# A nanobody against a betaproteobacterial STAS domain

The surface this nanobody covers is mostly helical, with leucines, alanines and other nonpolar side chains lying among charged ones. It belongs to a STAS domain-containing protein from Betaproteobacteria. Every structure and outcome here is a computed view of the interface, not a laboratory measurement.

Target sequence: MTTTGAEVVRLEGALTMRSVGAWVNRPLPAGDVVVDFSAVGEADSAALALLLEWMRRTRKSGSAVTVRALPAGLLSLAALYDLSDLLSLSR

Starting nanobody: QVQLVESGGGLVQAGGSLRLSCAASGSISGVFYMGWYRQAPGKQRELVAAIDSGGDTFYADSVKGRFTISRDNAKNTVYLQMNSLKPGDTAVYYCNLLRVGRGKMYDYWGQGTQVTVSS

Predicted complex (target, then binder):
Amino acid sequence: MTTTGAEVVRLEGALTMRSVGAWVNRPLPAGDVVVDFSAVGEADSAALALLLEWMRRTRKSGSAVTVRALPAGLLSLAALYDLSDLLSLSR
Amino acid sequence: QVQLVESGGGLVQAGGSLRLSCAASGSISGVFYMGWYRQAPGKQRELVAAIDSGGDTFYADSVKGRFTISRDNAKNTVYLQMNSLKPGDTAVYYCNLLRVGRGKMYDYWGQGTQVTVSS
């Protein structure tokens, strides 16, 4: 069940060290944000860095970031960095 | 506790170069990345460059090809080499260190160093 009123930010394309620069400084919607990875192709630890930066911003305003459709490789990497609880990822 | 000390800012003419340094001390286990942010008057703070624990680097599109981040792990120091500076690079540059562990994020900021690029 998706939360009514949360804004969805749909990422797309590659999220790598070479490409996240187009996203990282983009203004976010006010309030809670759902970050959707369903259209993301190649991704590495830069995608996690992007999420942490966006979480930092949203927490400053009292809001939360949640993720949707996180690729298995990123889920494993998040677990390696002990980020699963921080990012509210399910098992 | 982590302390960050920046240096290397200043006034420079367009086309010039500066090298920023940020030395980290204290409890630095669990570092996810170190990096540089900047904030110009009237604008939101933006990420400029970062280097993660594995040595992989990231740059904002506006600085690719001109800025280079590097790290000396023995000194827990990151550097930002800024070449071909433009007036639009004028900002306060902040060092940032992000630690993660036990499901928590700990982020640390330096006091900032002014970079002014004259036309």
């Amino acid at each position: 069940m998706t939360t009514t009123g949360a804004e969805v930010v749909r990422l797309e394309g590659a999220l790598t060290m070479r490409s996240v620069g187009a996203w990282v400084n983009r203004p976010l919607p006010a309030g809670d944000v759902v970050v959707d990875f369903s259209a993301v192709g190649e991704a590495d630890s830069a995608a996690l860095a992007l999420l942490l930066e966006w979480m930092r911003r949203t927490r400053k305003s009292g809001s939360a970031v949640t993720v949707r459709a996180l690729p298995a490789g990123l889920l494993s990497l998040a677990a390696l960095y002990d980020l699963s609880d921080l990012l509210s990822l399910s098992r | 506790q982590v302390q960050l000390v920046e240096s290397g800012g200043g006034l420079v003419q367009a086309g010039g170069s500066l090298r920023l340094s940020c030395a980290a001390s204290g409890s630095i286990s669990g570092v996810f990345y170190m990096g540089w942010y900047r904030q110009a008057p009237g604008k939101q703070r933006e990420l400029v460059a970062a280097i993660d624990s594995g040595g992989d680097t990231f740059y904002a599109d506006s600085v690719k090809g001109r800025f280079t981040i590097s790290r000396d792990n023995a000194k827990n120091t990151v550097y930002l080499q800024m070449n071909s500076l433009k007036p639009g690079d004028t900002a306060v540059y902040y060092c940032n260190l992000l630690r993660v562990g036990r499901g928590k994020m700990y982020d640390y900021w330096g006091q900032g160093t002014q970079v002014t690029v004259s036309s």

Numbering runs sequentially along each chain rather than by an antibody scheme. All substitutions are in the binder, and each variant is made from and compared with the current lead, the best design up to that point.

## CDR2 and CDR3, near target Tyr81 and Leu83

Is p.Ser53Val with p.Asp56Gly a neutral change for predicted binding?

Result: No, it is beneficial, and this variant becomes the current lead. In CDR2, Val53 rests against target Tyr81, which serine only grazes, while Gly56 gives up most of the aspartate's contact with target Met17. Elsewhere, binder Phe32 reaches target Leu83 and binder Tyr33 gains a hydrogen bond to target Glu53. Better nonpolar packing may help, but neither substitution is tested alone.

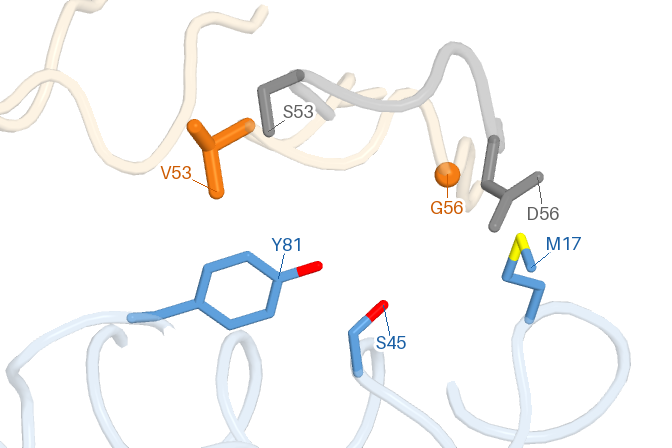
Substitutions p.Ser53Val and p.Asp56Gly, with old side chains in gray, new in orange, and target Met17, Ser45 and Tyr81 in blue. Dashes in these pictures mark polar contacts in a single prediction; a bond that most other predictions lack is treated as absent in the text.

Does p.Val100Glu make the nanobody a weaker predicted binder?

Result: Yes, far weaker. Val100 in CDR3 sits against target Leu83 and Leu86, and with glutamate the complex cannot be modelled reliably. A negative charge probably suits these leucines poorly, especially with target Asp82 nearby.

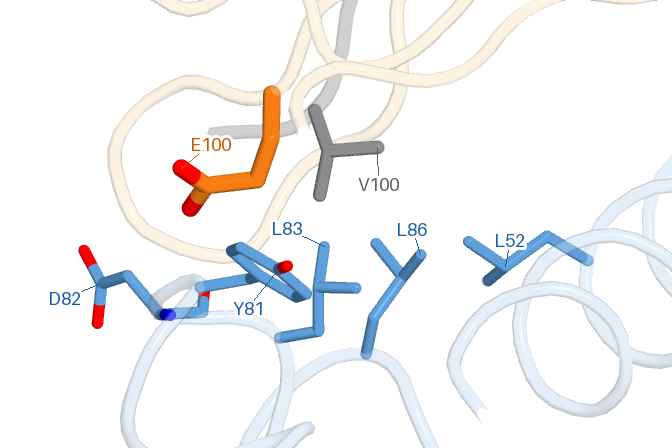
Substitution p.Val100Glu near target Asp82, Leu83 and Leu86.

Would p.Gly54Asn with p.Gly103Tyr be expected to give a better binder?

Result: No, a much worse one, with no dependable placement. Gly54 in CDR2 skims target Tyr81, and Gly103 in CDR3 skims target Arg59, Asp85 and Leu86. Such faint contacts do not explain the loss; either loop may need glycine's small size or backbone freedom.

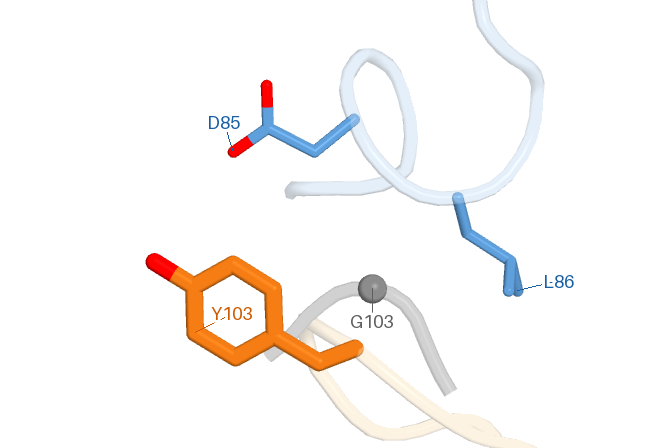
Substitution p.Gly103Tyr near target Asp85 and Leu86.

Is p.Val53Leu with p.Asp107Asn neutral for modelled binding?

Result: No, it is strongly detrimental, and the binding arrangement becomes uncertain. Leucine enlarges the side chain beside target Tyr81, while asparagine removes the charge that lets Asp107 in CDR3 form a salt bridge with target Arg56. Either could contribute.

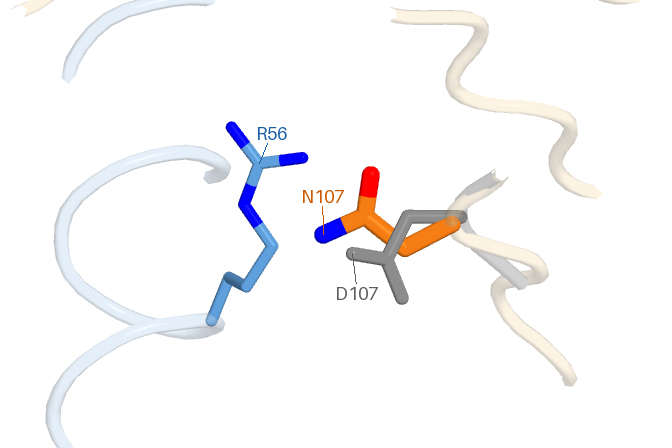
Substitution p.Asp107Asn beside target Arg56, with the variant laid onto the earlier design's pose.

## The face around target Ala49 and Leu52

Does p.Phe32Leu with p.Thr57Lys weaken predicted binding?

Result: Yes, greatly, leaving no trustworthy pose. Phe32 in CDR1 nestles among target Leu48, Ala49, Leu52, Tyr81 and Leu83, whereas Thr57 in CDR2 only brushes target Met17. Losing the broad ring seems the likelier cause, though the added lysine may matter too.

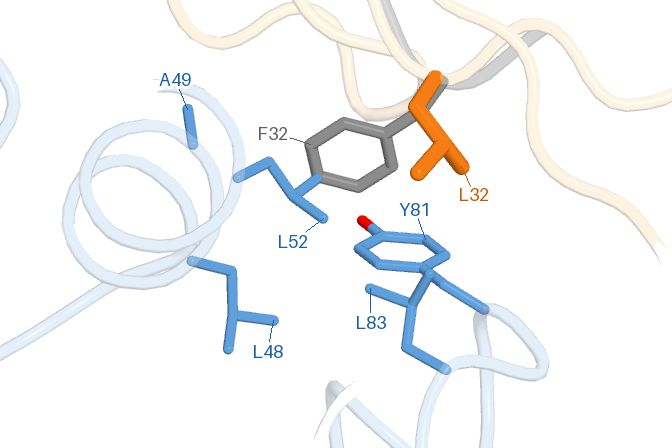
Substitution p.Phe32Leu among target Leu48, Ala49, Leu52, Tyr81 and Leu83.

Would p.Val100Phe with p.Met105Leu give a better binder in the predictions?

Result: No, a worse one. Phe100 keeps the valine's partners and adds target Asp82. Further along CDR3, Met105 spans target Met55, Arg56, Arg59 and Leu86, but Leu105 retains only Leu86. The shorter reach of leucine may outweigh the ring's added contact.

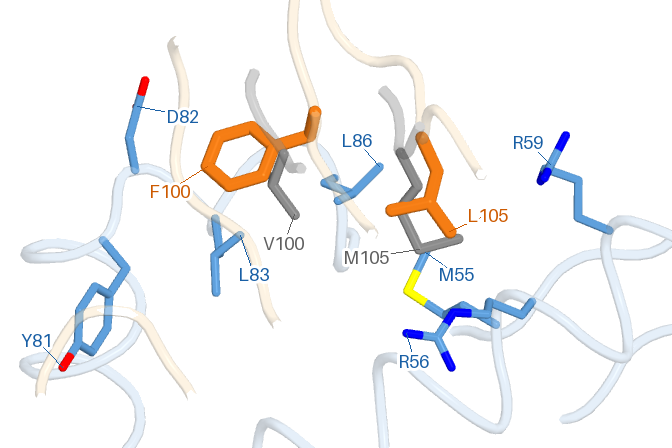
Substitutions p.Val100Phe and p.Met105Leu near target Met55, Arg56, Arg59, Asp82, Leu83 and Leu86.

Is p.Tyr33Leu with p.Leu98Gly neutral for computed binding?

Result: No, it is detrimental, and the nanobody's position is left in doubt. Leucine cannot make the hydrogen bonds from Tyr33 in CDR1 to target Glu53 and Arg56, and glycine removes the CDR3 side chain lying against target Leu52. The effects cannot be separated.

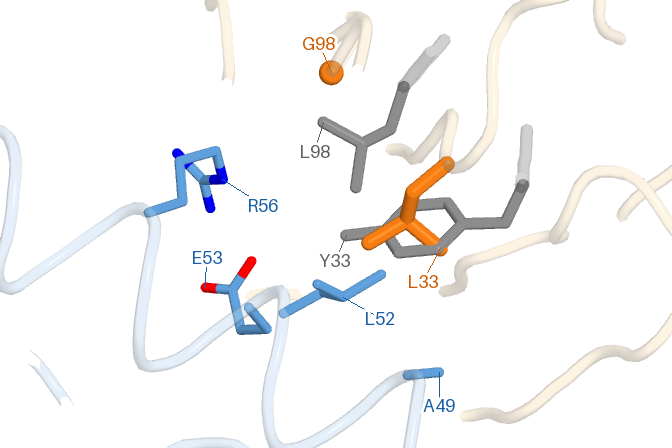
Substitutions p.Tyr33Leu and p.Leu98Gly near target Ala49, Leu52, Glu53 and Arg56.

Does p.Phe58Leu with p.Asn96Arg make a weaker predicted binder?

Result: Yes, much weaker, with no reliable docking. Phe58 in CDR2 covers target Val20 and Ala49, and Asn96 in CDR3 hydrogen-bonds to target Arg56. The variant both loses a ring and puts a positive charge near that arginine, and either may hurt.

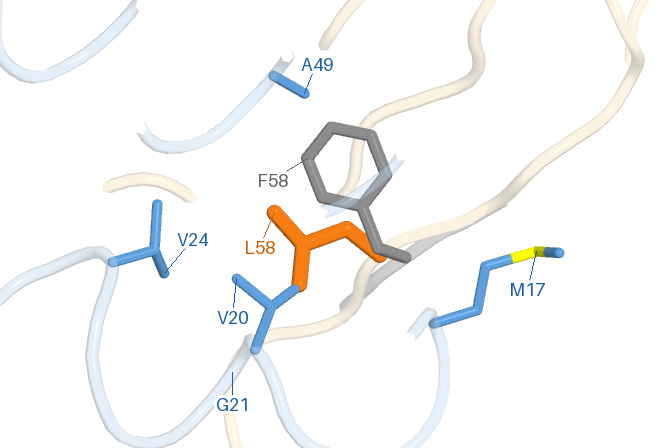
Substitution p.Phe58Leu near target Met17, Val20 and Ala49, with the variant laid onto the earlier design's pose.

## CDR2 beside target Met17

Would p.Asp52Leu be expected to give a better binder?

Result: Yes, a far better one, which becomes the current lead. The binder's Asp52 hydrogen-bonds to target Ser45; leucine instead fits against target Met17, Ser45 and Ala49, and binder Phe58 now reaches Met17 too. This largely nonpolar spot apparently favors a hydrophobic side chain over a charge, even at the cost of a hydrogen bond.

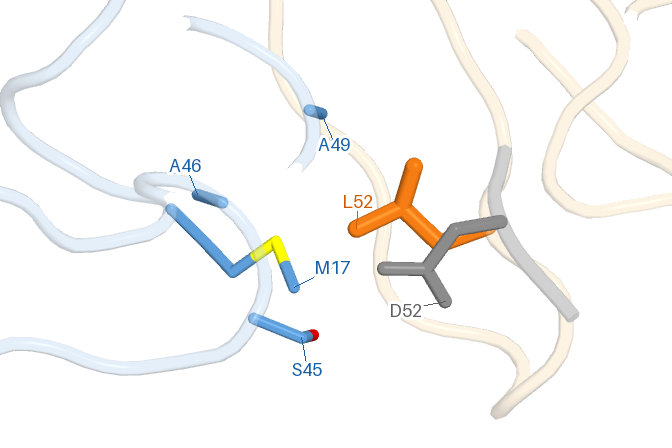
Substitution p.Asp52Leu beside target Met17, Ser45, Ala46 and Ala49.

Is p.Phe58Asn neutral for predicted binding?

Result: No, it is highly detrimental. The ring covers target Met17, Val20 and Ala49, while asparagine keeps only Val20. Binder Met105 also loses touch with target Arg56. A small polar side chain seems a poor cover for this greasy patch.

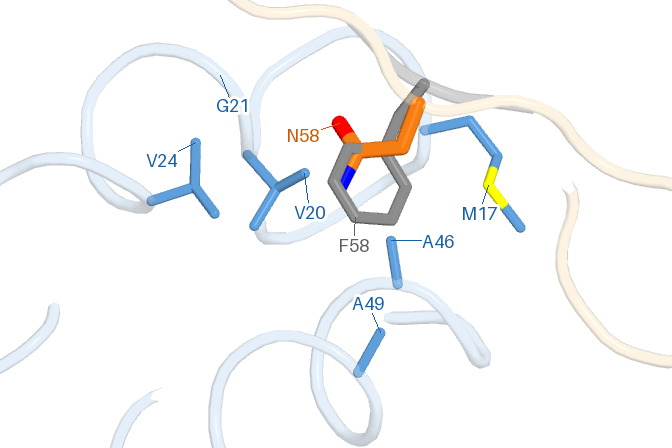
Substitution p.Phe58Asn near target Met17, Val20 and Ala49.

## CDR3 and its neighbors, from target Arg56 to Leu86

Does p.Val100Ile weaken modelled binding?

Result: No, it is about unchanged, so the current lead stays. Isoleucine keeps target Leu83 and Leu86 and adds Asp82, while binder Met105 slips away from target Arg59. The site appears to accept a slightly larger aliphatic side chain without rewarding it.

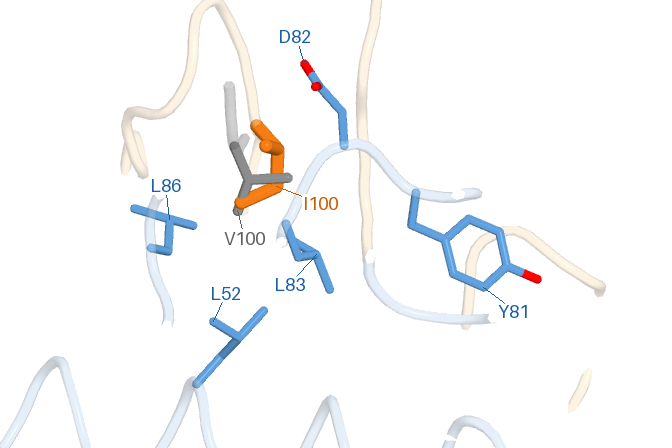
Substitution p.Val100Ile near target Asp82, Leu83 and Leu86.

Would p.Tyr33Met with p.Asp107Trp give a better predicted binder?

Result: Yes, and it becomes the current lead. Met33 abandons the tyrosine's hydrogen bonds and only grazes target Ala49. Trp107 replaces the salt bridge with a broad ring lying against target Leu52, Glu53 and Arg56. Binder Tyr37 and Asn96 also lose their hydrogen bonds to Arg56, while framework Asp61 gains hydrogen bonds to the backbone of target Gly21 and Ala22. The salt bridge is therefore dispensable here. Tryptophan's packing may compensate, but the gain belongs to the pair.

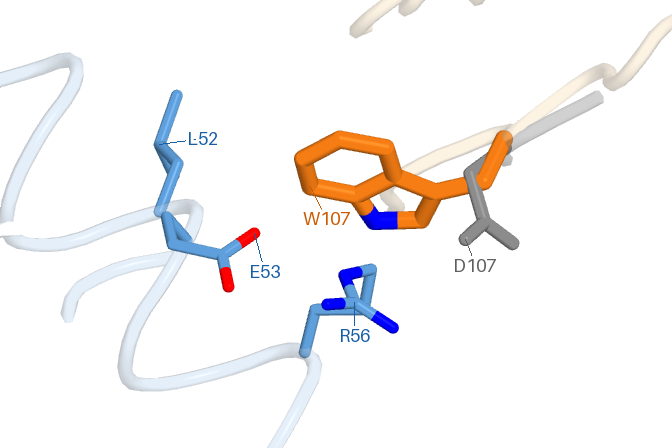
Substitution p.Asp107Trp beside target Leu52, Glu53 and Arg56.

Is p.Val53Pro with p.Gly101Thr neutral for computed binding?

Result: Yes, essentially, and it is not carried forward. Proline keeps the valine's contact with target Tyr81, and Thr101 in CDR3, like glycine, hardly meets target Asp82. Binder Leu52 also reaches target Ala46, without evident benefit.

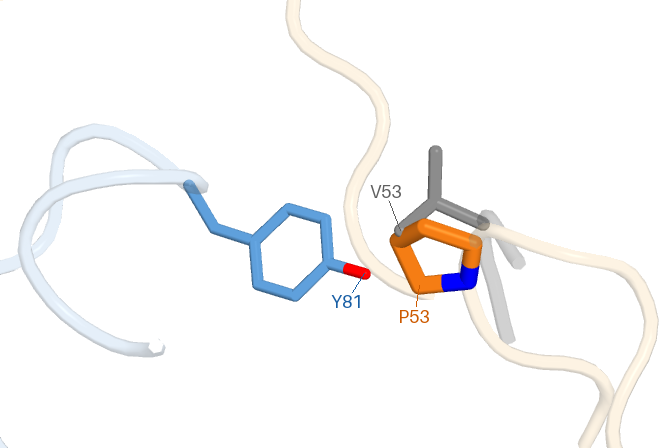
Substitution p.Val53Pro beside target Tyr81.

## CDR2 and the surrounding contacts

Does p.Leu52Ala make a weaker predicted binder?

Result: Yes, far weaker. The binder's leucine bridges target Met17, Ser45 and Ala49, but alanine holds no lasting contact, and binder Asp61 loses its hydrogen bonds to the target backbone. Being nonpolar seems insufficient: the side chain must also reach the surface.

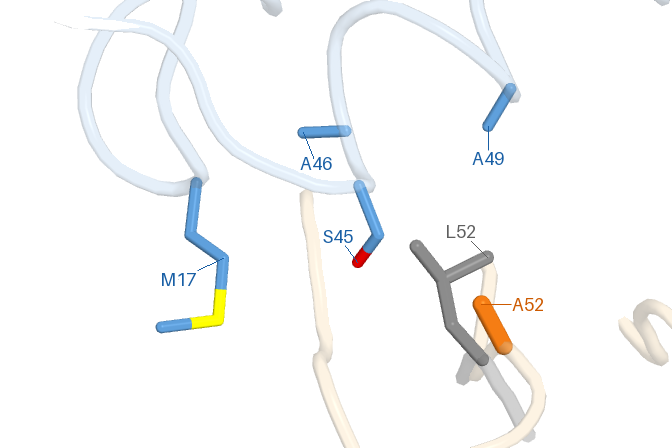
Substitution p.Leu52Ala near target Met17, Ser45, Ala46 and Ala49.

Would p.Phe32Arg with p.Phe58Val be expected to give a better binder?

Result: No, a worse one. Arg32 forms a salt bridge with target Asp82, hydrogen-bonds to the Tyr81 backbone and still touches Leu83, but leaves Leu48, Ala49 and Leu52. Val58 keeps target Val20 and trades Met17 and Ala49 for Val24 and Ala46. Binder Leu52 also loses Met17 and Ala49. The new polar bonds apparently do not repay the lost packing.

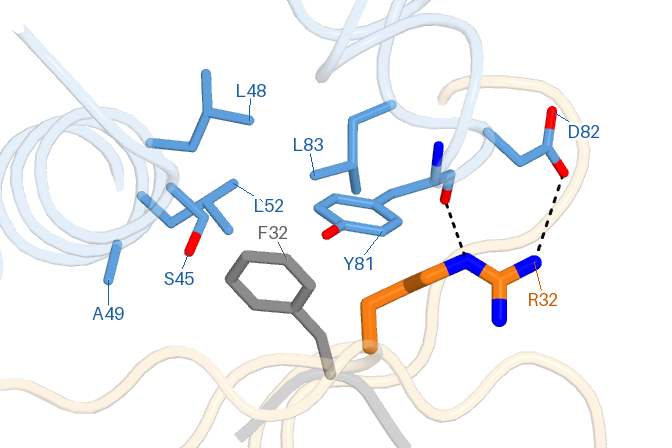
Substitution p.Phe32Arg near target Leu48, Ala49, Leu52, Tyr81, Asp82 and Leu83.

Is p.Leu52His with p.Phe58Tyr neutral for predicted binding?

Result: No, it is severely detrimental, and no credible pose emerges. The original side chains share target Met17 and Ala49, and both replacements bring polar groups to that patch. Polarity or crowding at either position could be responsible.

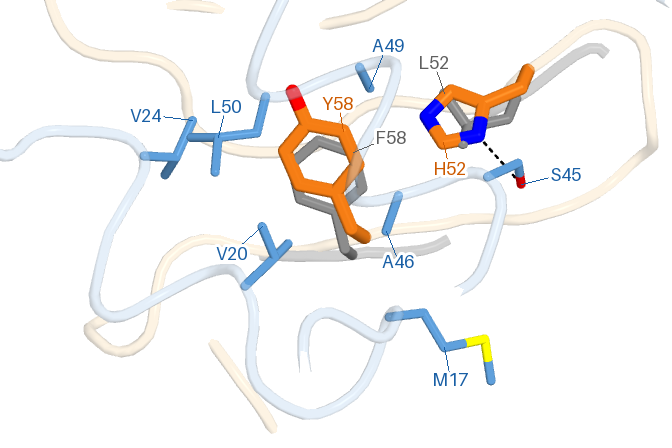
Substitutions p.Leu52His and p.Phe58Tyr near target Met17, Val20, Ser45 and Ala49.

Does p.Thr57Phe with p.Tyr59Asp weaken computed binding?

Result: No, it stays about the same, as does the current lead. Before and after, binder position 57 only brushes target Met17, and position 59 only brushes target Gly21. Framework Lys64 loses its hydrogen bond to the backbone of target Arg18, at little apparent cost.

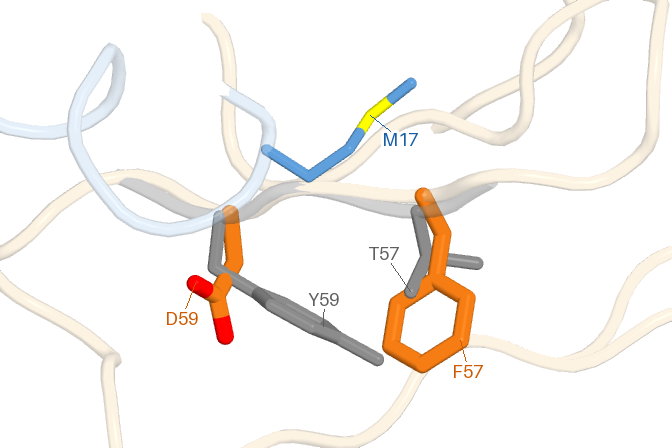
Substitutions p.Thr57Phe and p.Tyr59Asp near target Met17.

Would p.Phe58Trp with p.Leu98Arg give a better predicted binder?

Result: No, a far worse one that cannot be placed with confidence. Tryptophan may be too bulky for the site over target Met17, Val20 and Ala49. Arginine, meanwhile, brings a charge to the position facing target Leu52, so the cause remains open.

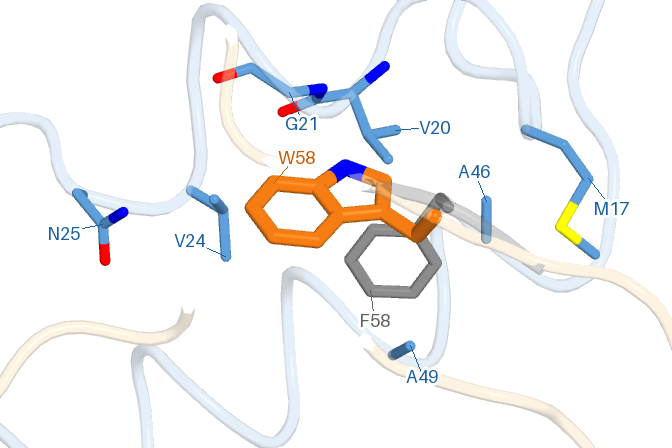
Substitution p.Phe58Trp near target Met17, Val20 and Ala49, with the variant laid onto the earlier design's pose.

Is p.Val53Gly with p.Tyr59Leu neutral for modelled binding?

Result: No, it is detrimental, and the nanobody docks differently. Gly53 leaves target Tyr81 and makes a backbone hydrogen bond to target Arg59, while Leu59 loses the tyrosine's faint contact with target Gly21. Removing the valine may loosen an anchor, though the changed pose obscures each substitution's part.

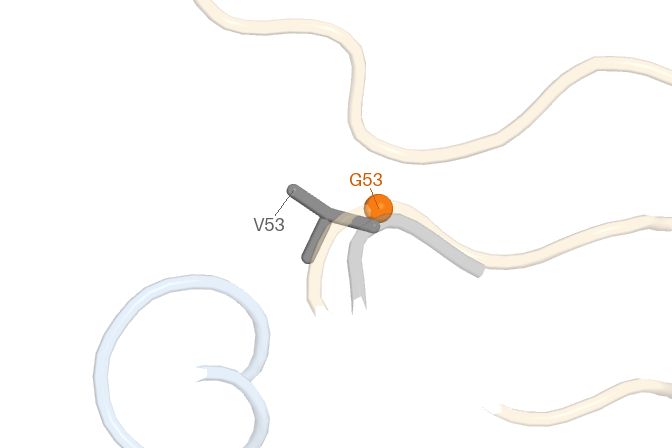
Substitution p.Val53Gly, with the old binder laid onto the new pose and no target residue close enough to draw.

## The whole interface

The best design carries p.Tyr33Met, p.Asp52Leu, p.Ser53Val, p.Asp56Gly and p.Asp107Trp. It is predicted to bind far better than the starting nanobody, with a confidently modelled interface.

Final sequence: QVQLVESGGGLVQAGGSLRLSCAASGSISGVFMMGWYRQAPGKQRELVAAILVGGGTFYADSVKGRFTISRDNAKNTVYLQMNSLKPGDTAVYYCNLLRVGRGKMYWYWGQGTQVTVSS

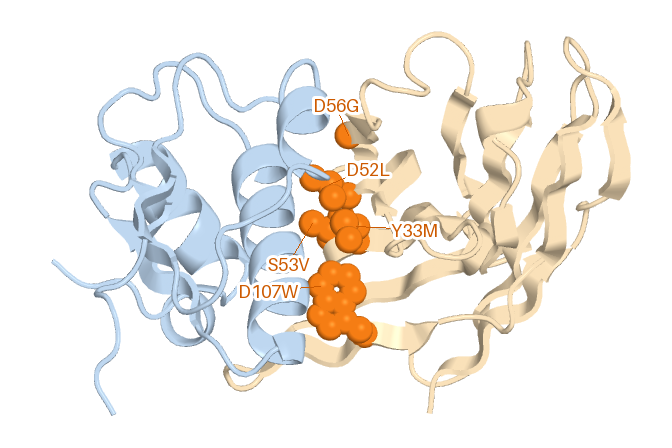
The final complex, with the target pale blue, the binder pale orange and side chains that differ from the start as orange spheres.

The predictions favor well-fitted hydrophobic side chains across this surface. Single substitutions give the firmest evidence: leucine at binder position 52 and phenylalanine at 58, both over target Met17 and Ala49, and valine or isoleucine at 100, by target Leu83.

Paired substitutions suggest keeping binder Phe32 in its hydrophobic cluster, a compact valine or proline at 53 against target Tyr81, and Leu98, Met105 and Trp107 around target Leu52. The framework adds hydrogen bonds, including binder Tyr37 to target Glu53 and binder Asp61 to the target backbone. Binder positions 57, 59 and 101 look more tolerant.

The predictions disfavor a negative charge at binder position 52 or 100, shrinking 52 to alanine, and every replacement tried for Phe32 or Phe58, although most of those come paired with another substitution. They also caution against giving up hydrophobic packing just to gain a salt bridge or hydrogen bond.